How does a protein grip a surface crowded with carboxylates? These charged groups are comfortable in water and costly to bury, yet at this site they sit among aromatic and aliphatic side chains. The target is barstar, the inhibitor of the ribonuclease barnase.

Target sequence: MHRKLIEKNYIYICKYFEWEEKIKEEIINNSNDVLVVEIECENCKDKQSLMVEIANKLNFPSYFSYNWDSLDECLNDLEWIEFSSLIIVLRDTEYLLANEIYNLGYFYDIISDSLIEWNEGRNCNDYKTLSKIYCVLSTVENLNLLEKELKKCDIQKYI

The starting design is a helical minibinder of 74 residues: NAELDSIRRFIRPRLDGTHGALALKLFFRKIGRLPAADFERLIEEVRPLVQPELRPEYERLVREAREIRAAEAQ

A model of the two together, with the target as the first chain:
Amino acid sequence: MHRKLIEKNYIYICKYFEWEEKIKEEIINNSNDVLVVEIECENCKDKQSLMVEIANKLNFPSYFSYNWDSLDECLNDLEWIEFSSLIIVLRDTEYLLANEIYNLGYFYDIISDSLIEWNEGRNCNDYKTLSKIYCVLSTVENLNLLEKELKKCDIQKYI
Amino acid sequence: NAELDSIRRFIRPRLDGTHGALALKLFFRKIGRLPAADFERLIEEVRPLVQPELRPEYERLVREAREIRAAEAQ
């Protein structure tokens, strides 16, 4: 069984146990050179801790300034990581910016725009996409809340 | 035109001071691939919505985007 990503935004939504037990292995078995990076959203309850977690997991360089503009710059650079496909997994998004919910839109705007830039050519050689980035947004229990937040950012889901 | 409507839905609610500079950066990325007529149309539609403190940055971004597009067209 092949899982479908949200093709327009390159985002997949699931409960984390589905990712861990099923979807990850399906992707790895059907794809070459997949790098998986998992962001522990329990460590990302405010803006600063989110910046720290992402920087550590994606090995952001010293020019990262721990703000939204710098996050955007680093996500659209990634020259320090080699990959053909990168999957960024946000584990248990119920915790993501839970202490600063008003910041959630900034984060999703940056992520969704970065995925489009990577997969639709601007960060790739000669208008061909040589490297692709996808995002898995996972929940413990409640996909409905995640879907509601994504609609506020005009992110279409594909199930 | 579904793409133009999607960009309108993105930018209109984000032009307050809290989202302003970041929203404009992302807006100009989204319109950079549009045909010239649509690109210019959205620039003019959005201009009156930009708050005064962000207008200098808006006009700088407009100029930069036009220069990039002109260079790509040769």
């Amino acid at each position: 069984m092949h899982r479908k990503l949200i093709e327009k935004n390159y985002i997949y939504i699931c409960k984390y146990f589905e990712w861990e037990e099923k979807i990850k292995e399906e992707i790895i078995n059907n794809s070459n050179d997949v790098l998986v990076v998992e962001i522990e959203c329990e460590n990302c309850k405010d803006k600063q801790s989110l910046m720290v977690e992402i920087a550590n997991k994606l090995n952001f360089p010293s020019y990262f300034s721990y703000n939204w503009d710098s996050l955007d710059e680093c996500l659209n650079d990634l020259e320090w990581i080699e990959f053909s496909s990168l999957i960024i997994v946000l584990r248990d998004t119920e915790y993501l910016l839970a202490n600063e919910i008003y910041n959630l839109g900034y984060f999703y705007d940056i992520i969704s725009d970065s995925l489009i830039e990577w997969n639709e050519g601007r960060n790739c050689n000669d208008y061909k996409t040589l490297s692709k980035i996808y995002c898995v947004l996972s929940t413990v229990e409640n996909l409905n809340l995640l879907e509601k937040e994504l609609k506020k950012c005009d992110i279409q889901k594909y199930i | 035109n579904a793409e133009l409507d999607s960009i309108r839905r993105f930018i209109r609610p984000r032009l307050d001071g809290t989202h302003g500079a970041l929203a404009l950066k992302l807006f100009f990325r989204k319109i950079g691939r549009l045909p010239a007529a649509d690109f210019e149309r959205l620039i003019e539609e959005v201009r009156p919505l930009v708050q005064p403190e962000l207008r200098p940055e808006y006009e700088r971004l407009v100029r930069e985007a036009r220069e990039i597009r002109a260079a790509e067209a040769q």

Every structure and every verdict on binding here comes from computation, and none from experiment. Each design mutates the running best, which at first is this starting binder.

## Design 1: L26I

Binder Leu26, in helix 2, rests against target Asp109 and Asp113. Would L26I tighten or loosen the grip on the target?

Prediction: Loosen it.

No reliable bound arrangement emerges. Isoleucine branches closer to the backbone than leucine, which may fit poorly in this setting.

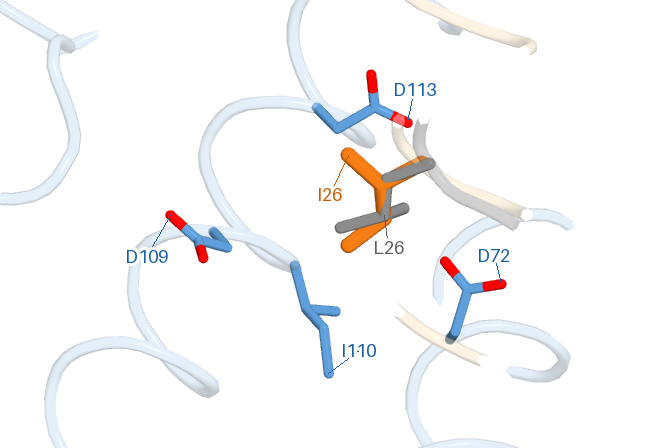
L26I beside target Asp72, Asp109, Ile110 and Asp113, with the old side chain gray, the new one orange and target residues blue. Throughout, dashed lines are the polar contacts of just the one model drawn; the text counts only contacts that most of the models share.

## Design 2: T18P

Binder Thr18, in a loop, makes a backbone hydrogen bond to target Tyr106. Does the T18P variant bind less well than the running best?

Prediction: No, it binds better.

Pro18 packs against Tyr106, and binder His19 reaches target Trp68, although the loop's hydrogen bonds to Tyr106 are among the contacts lost. Proline may stiffen the loop while offering the aromatic ring a nonpolar surface. T18P is carried forward.

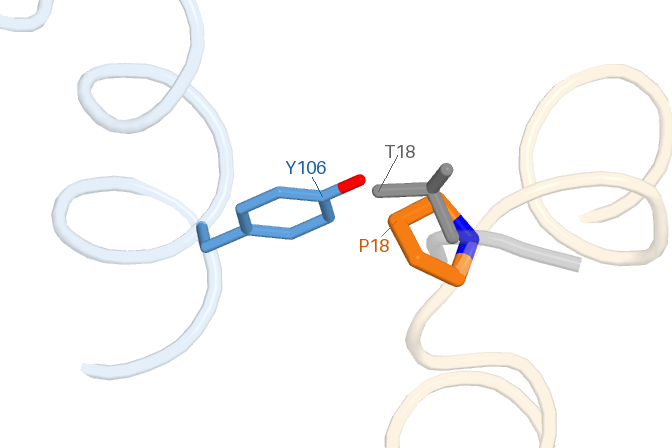
T18P beside target Tyr106.

## Design 3: K25V

Binder Lys25, in helix 2, forms salt bridges with target Asp69 and Asp72. Does the K25V variant gain or lose affinity?

Prediction: It loses a great deal of affinity.

The binder has no dependable placement. Valine is short and uncharged, so it presumably leaves these carboxylates without their partner.

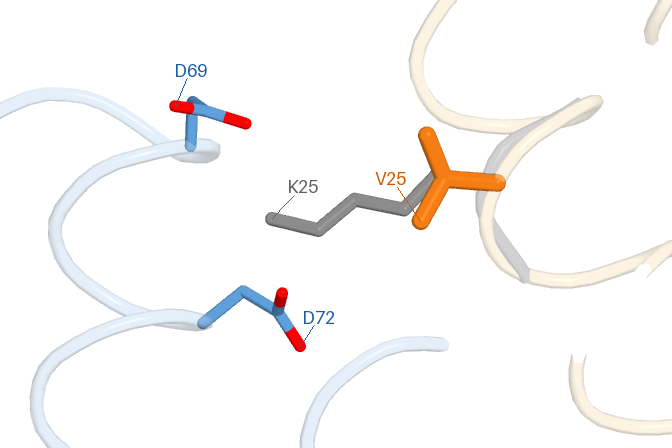
K25V laid onto the earlier design's pose, near target Asp69 and Asp72.

## Design 4: L26I and K30S

Binder Leu26 lies on target Asp109 and Asp113, while binder Lys30, a turn along, only grazes Asp113. Is binding enhanced by L26I with K30S?

Prediction: No, greatly diminished.

The complex is too uncertain to read contacts from. Removing a positive charge near an acidic surface may compound an awkward isoleucine fit, but their effects are not separated.

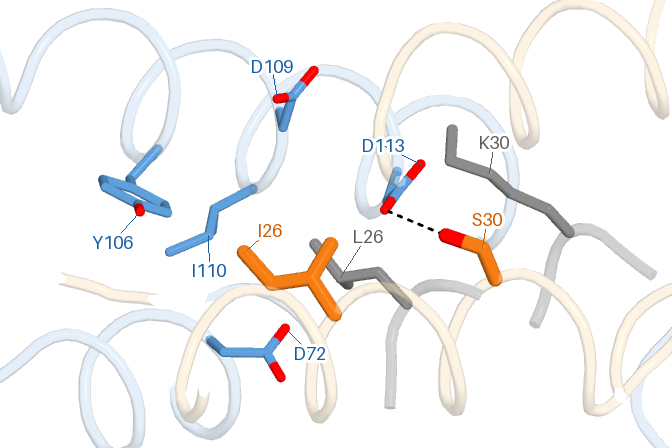
L26I and K30S with target Asp72, Tyr106, Asp109, Ile110 and Asp113.

## Design 5: H19E

In the binder's loop, His19 leans on target Trp68 and Tyr106. Would H19E tighten or loosen the grip?

Prediction: Tighten it, by a wide margin.

Glu19 touches the same rings. Elsewhere, binder Ser6 gains a hydrogen bond to target Lys157, binder Leu22 meets Tyr106, and binder Lys30 pairs with target Asp113. The benefit may therefore come from better seating of the whole binder. H19E is kept.

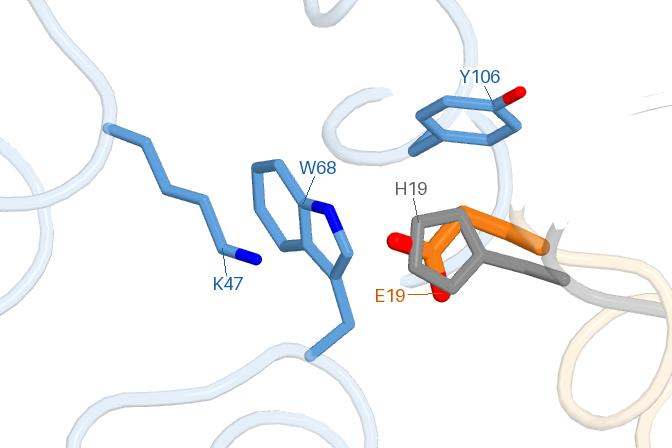
H19E among target Lys47, Trp68 and Tyr106.

## Design 6: L26I, R55K and I68R

Binder Leu26 contacts target Asp109 and Asp113, while Arg55 and Ile68, in binder helix 4, have no lasting contact with barstar. Does the variant with L26I, R55K and I68R bind less well than the running best?

Prediction: Yes, far less well.

Ile26 keeps Asp113 but loses Asp109, and binder Leu22 shifts from target Tyr106 to Asp72. Lys55 and Arg68 find no steady partner. Disturbed helix 2 packing is a plausible cause, though no mutation is tested alone here.

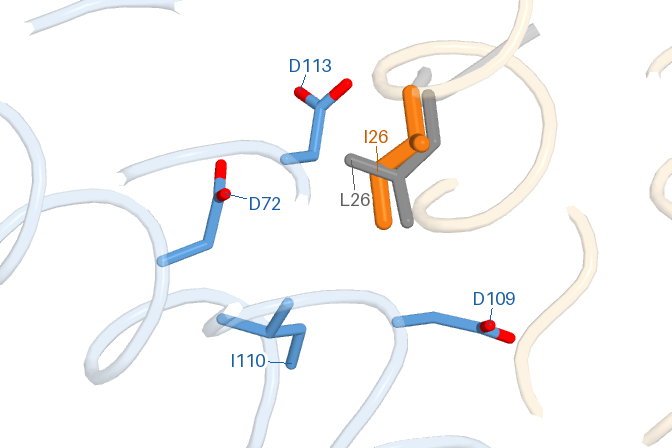
L26I near target Asp72, Asp109, Ile110 and Asp113.

## Design 7: K25T

Binder Lys25 pairs its charge with target Asp69 and Asp72. Does the K25T variant gain or lose affinity?

Prediction: It loses affinity heavily.

No convincing complex results. Threonine is polar, but a short, neutral side chain probably cannot replace a long one ending in a positive charge.

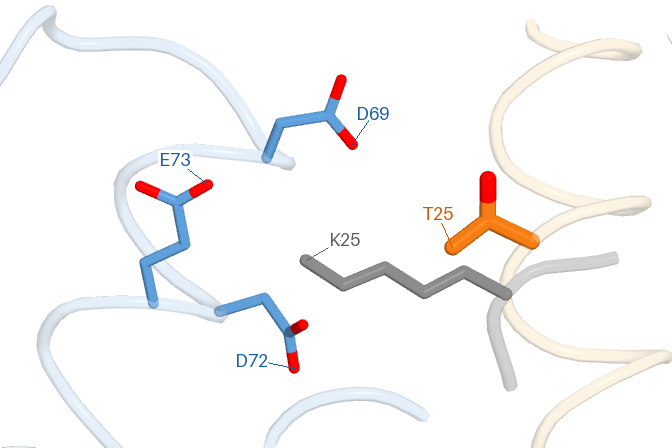
K25T near target Asp69, Asp72 and Glu73.

## Design 8: A21L, L26I and I68R

Binder Ala21, in helix 2, and Ile68 make no steady target contact, whereas Leu26 touches target Asp109 and Asp113. Is binding enhanced by A21L, L26I and I68R together?

Prediction: No, sharply diminished.

The binder's position becomes uncertain, so contacts cannot explain the loss. L26I is a suspect, given its earlier showings.

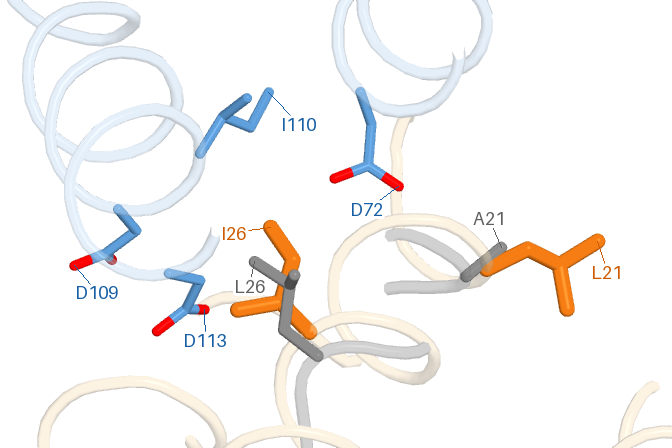
L26I and A21L with target Asp72, Asp109, Ile110 and Asp113.

## Design 9: E19V

Binder Glu19 lies against target Trp68 and Tyr106. Would E19V tighten or loosen the grip?

Prediction: Loosen it considerably.

No trustworthy pose remains. Aromatic neighbors might seem to invite a nonpolar residue, but valine may lack the reach, polarity or backbone preferences that this loop needs.

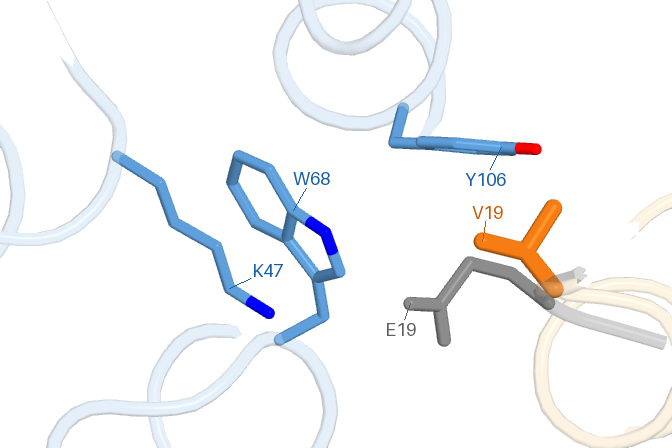
E19V laid onto the earlier design's pose, near target Lys47, Trp68 and Tyr106.

## Design 10: S6I, I7R and R33E

In binder helix 1, Ser6 hydrogen-bonds to target Asp154 and Lys157, and Ile7 has no regular partner. Binder Arg33, in helix 2, touches the like-charged target Arg122. Does the variant with S6I, I7R and R33E bind less well than the running best?

Prediction: Yes, much less well.

The bound geometry is unresolved. Isoleucine removes the serine hydroxyl, and Glu33, though complementary to Arg122, may be repelled by target Glu117 and Glu120. The blame cannot be divided among the mutations.

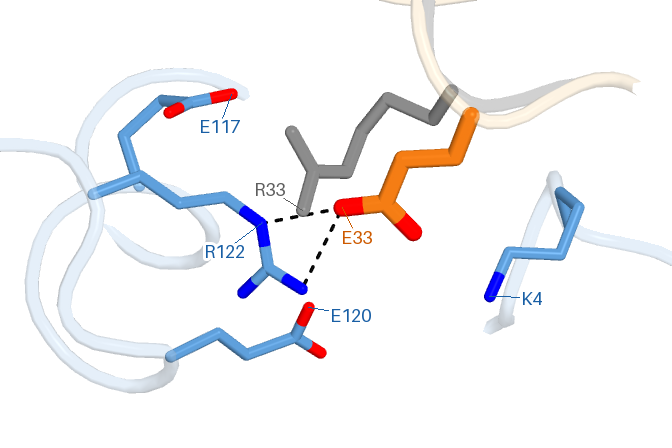
R33E with target Lys4, Glu117, Glu120 and Arg122.

## Design 11: F10M, P18T and K25R

Binder Phe10 covers target Asp109, binder Pro18 meets target Tyr106, and binder Lys25 bridges target Asp69 and Asp72. Does combining F10M, P18T and K25R gain or lose affinity?

Prediction: It loses a lot of affinity.

Arg25 preserves the salt bridges and adds a hydrogen bond to the Asp69 backbone. However, Met10 only brushes Asp109, Thr18 lets go of Tyr106, and binder Leu26 also leaves Asp109. Lost packing may outweigh the retained charge, and arginine itself cannot be judged from this combination.

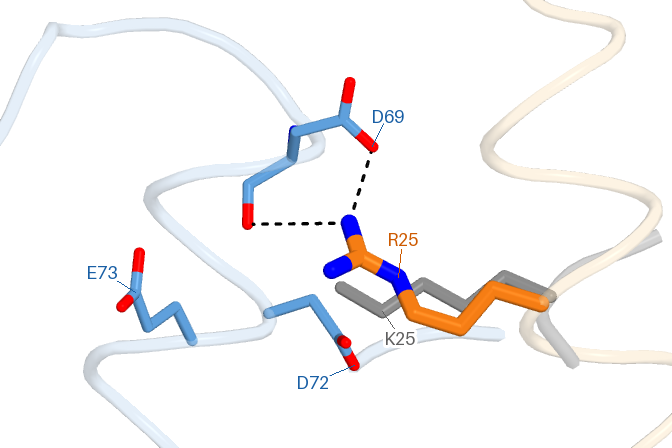
K25R beside target Asp69, Asp72 and Glu73.

## Design 12: P13S, R55K and I68R

Binder Pro13, in helix 1, and Arg55 and Ile68, in helix 4, all lack steady contact with barstar. Is binding enhanced by P13S, R55K and I68R?

Prediction: Yes, enhanced.

The new residues make no steady contact either. Binder Arg14, however, now lies against target Gly105 and Tyr106, and binder Ser6 settles onto target Asp154 while losing target Lys157. Replacing proline may let helix 1 sit better, though that effect is not isolated. All three mutations are carried forward.

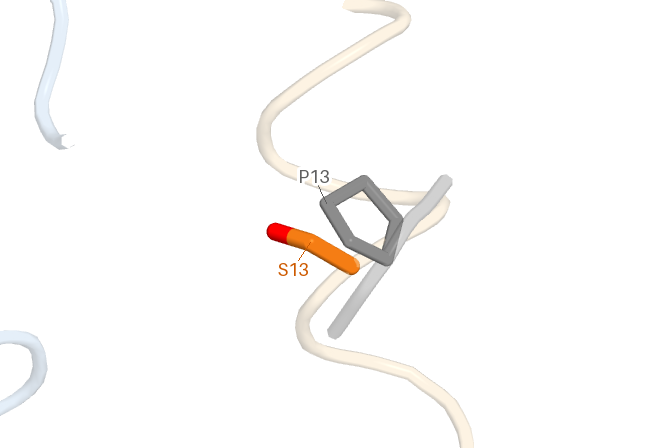
P13S, with no target residue close enough to be drawn.

## Design 13: K25H

Binder Lys25 still forms salt bridges with target Asp69 and Asp72. Would K25H tighten or loosen the grip?

Prediction: Loosen it severely.

His25 holds no target residue steadily. Binder Arg14 also loses target Gly105, and binder Pro18 loses target Tyr106. Histidine is shorter than lysine and mostly uncharged at neutral pH, which likely makes it a poor partner for these aspartates.

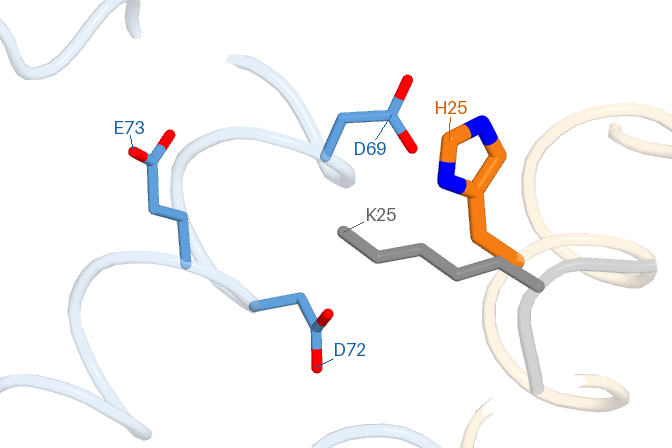
K25H near target Asp69, Asp72 and Glu73.

## Design 14: K25Y and R29Y

Binder Lys25 pairs with target Asp69 and Asp72. A turn away, binder Arg29 pairs with target Asp72 and Asp113 and touches Glu117. Does the variant with K25Y and R29Y bind less well than the running best?

Prediction: Yes, far less well.

No clear binding mode survives. Tyrosines offer length and hydroxyl groups, but probably cannot replace positive charge in this acidic cluster.

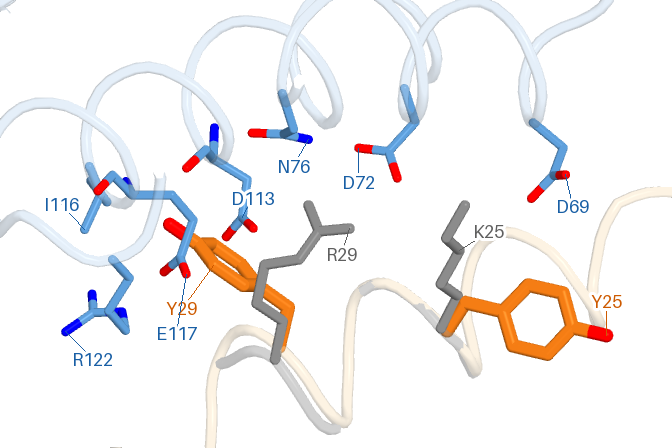
R29Y and K25Y laid onto the earlier design's pose, near target residues including Asp69, Asp72, Asp113 and Glu117.

## Design 15: L26F

Binder Leu26 sits against target Asp109 and Asp113. Does the L26F variant gain or lose affinity?

Prediction: It loses affinity, and the loss is large.

Phe26 touches target Asp72, Asp109 and Ile110, but leaves Asp113. Binder Leu22 loses Ile110, and binder Lys30 loses its salt bridge to Asp113. The larger ring seems to make its contacts at its neighbors' expense.

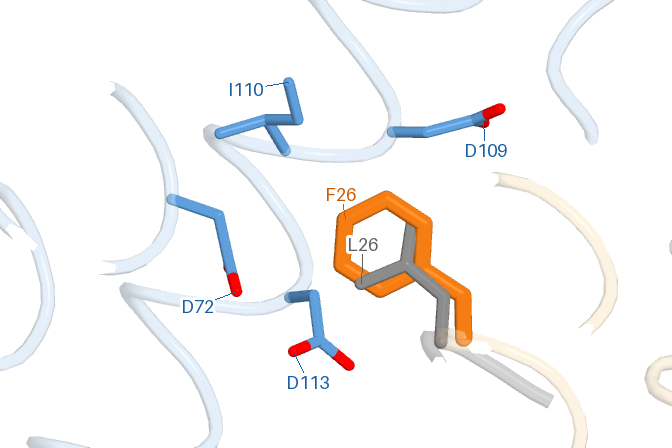
L26F among target Asp72, Asp109, Ile110 and Asp113.

## Design 16: L26I and F28M

Binder Leu26 rests on target Asp109 and Asp113, while Phe28, also in binder helix 2, has no steady target contact. Is binding enhanced by L26I with F28M?

Prediction: Yes, enhanced.

Ile26 keeps these aspartates and adds target Ile110. Binder Arg68 gains a salt bridge to target Glu117 and a hydrogen bond to the backbone of target Arg122. Target Asp72 now touches binder Leu22 and loses its bridge to binder Lys25.

This sequence differs from design 6 only by P13S and F28M, so one or both may adjust the helices to accommodate isoleucine. L26I and F28M are kept.

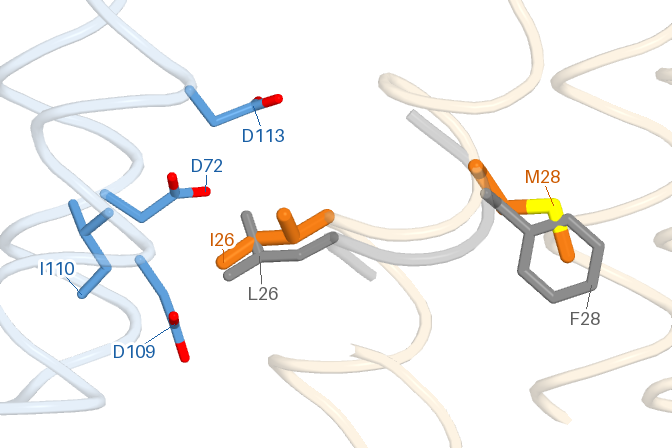
L26I and F28M with target Asp72, Asp109, Ile110 and Asp113.

## Design 17: S6E and F10A

Binder Ser6 touches and hydrogen-bonds to target Asp154, and binder Phe10 lies over target Asp109. Would S6E with F10A tighten or loosen the grip?

Prediction: Loosen it greatly.

Glu6 puts negative charge against Asp154, while Ala10 loses Asp109 and only skims Asp154. Binder Arg68 loses its bonds to target Glu117 and Arg122. New salt bridges, from binder Glu19 to target Lys47 and binder Lys30 to target Asp109, do not compensate. Repulsion and lost packing may both contribute.

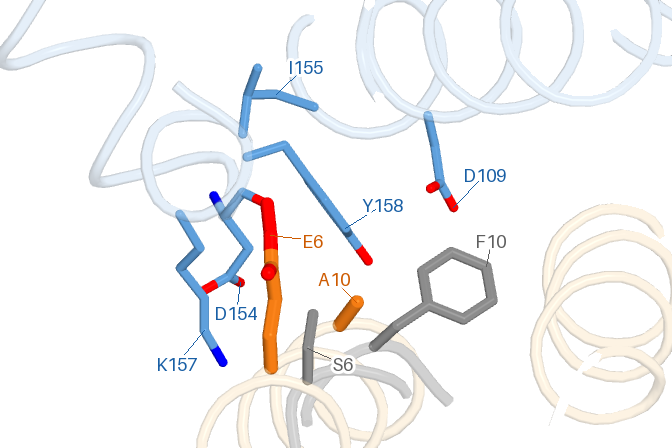
S6E and F10A near target Asp109, Asp154, Ile155, Lys157 and Tyr158.

## What barstar asks of a binder

The overall best is design 16, predicted to bind far better than the start, with a confidently modelled interface. It carries P13S, T18P, H19E, L26I, F28M, R55K and I68R.

Final sequence: NAELDSIRRFIRSRLDGPEGALALKIFMRKIGRLPAADFERLIEEVRPLVQPELKPEYERLVREARERRAAEAQ

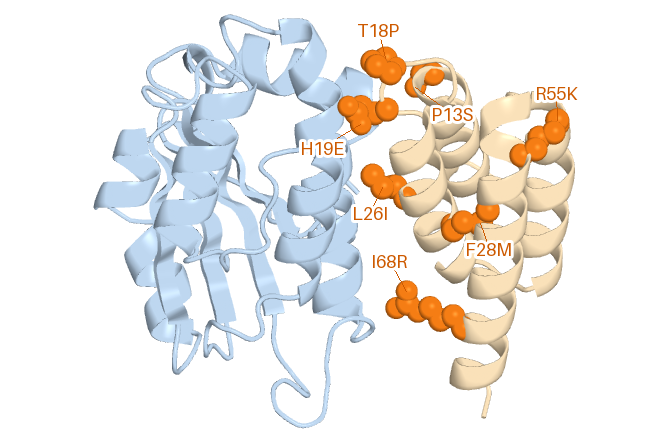
The final complex, with the target pale blue, the binder pale orange and side chains that differ from the start as orange spheres.

The predictions favor long, positive side chains along binder helix 2. In the final complex, Lys25 pairs with target Asp69, Arg29 with target Asp72 and Asp113, and Arg33 with target Asp113 and Glu117. Binder Arg68 joins them at Glu117. Every design that puts a neutral residue at position 25 is predicted to bind far worse.

At target Trp68 and Tyr106, the favored binder loop carries proline at 18 and glutamate at 19, each supported by a single mutation. An acidic target can thus favor an acidic residue in a suitable spot, here over both histidine and valine. In binder helix 1, the favored designs keep a small hydrogen-bonding Ser6 and a positive Arg9 at target Asp154, with aromatic Phe10 and positive Arg14 at target Asp109, although none of these is tested alone.

At binder position 26, the predictions favor a medium-sized aliphatic side chain over phenylalanine. Isoleucine comes out ahead only in the design that also has Ser13 and Met28, so residues without target contacts deserve attention too. Overall, the predictions argue against removing positive charge from helix 2, crowding its packing, trimming the side chains that cover target Tyr106 and Asp109, or pointing new carboxylates at barstar's own.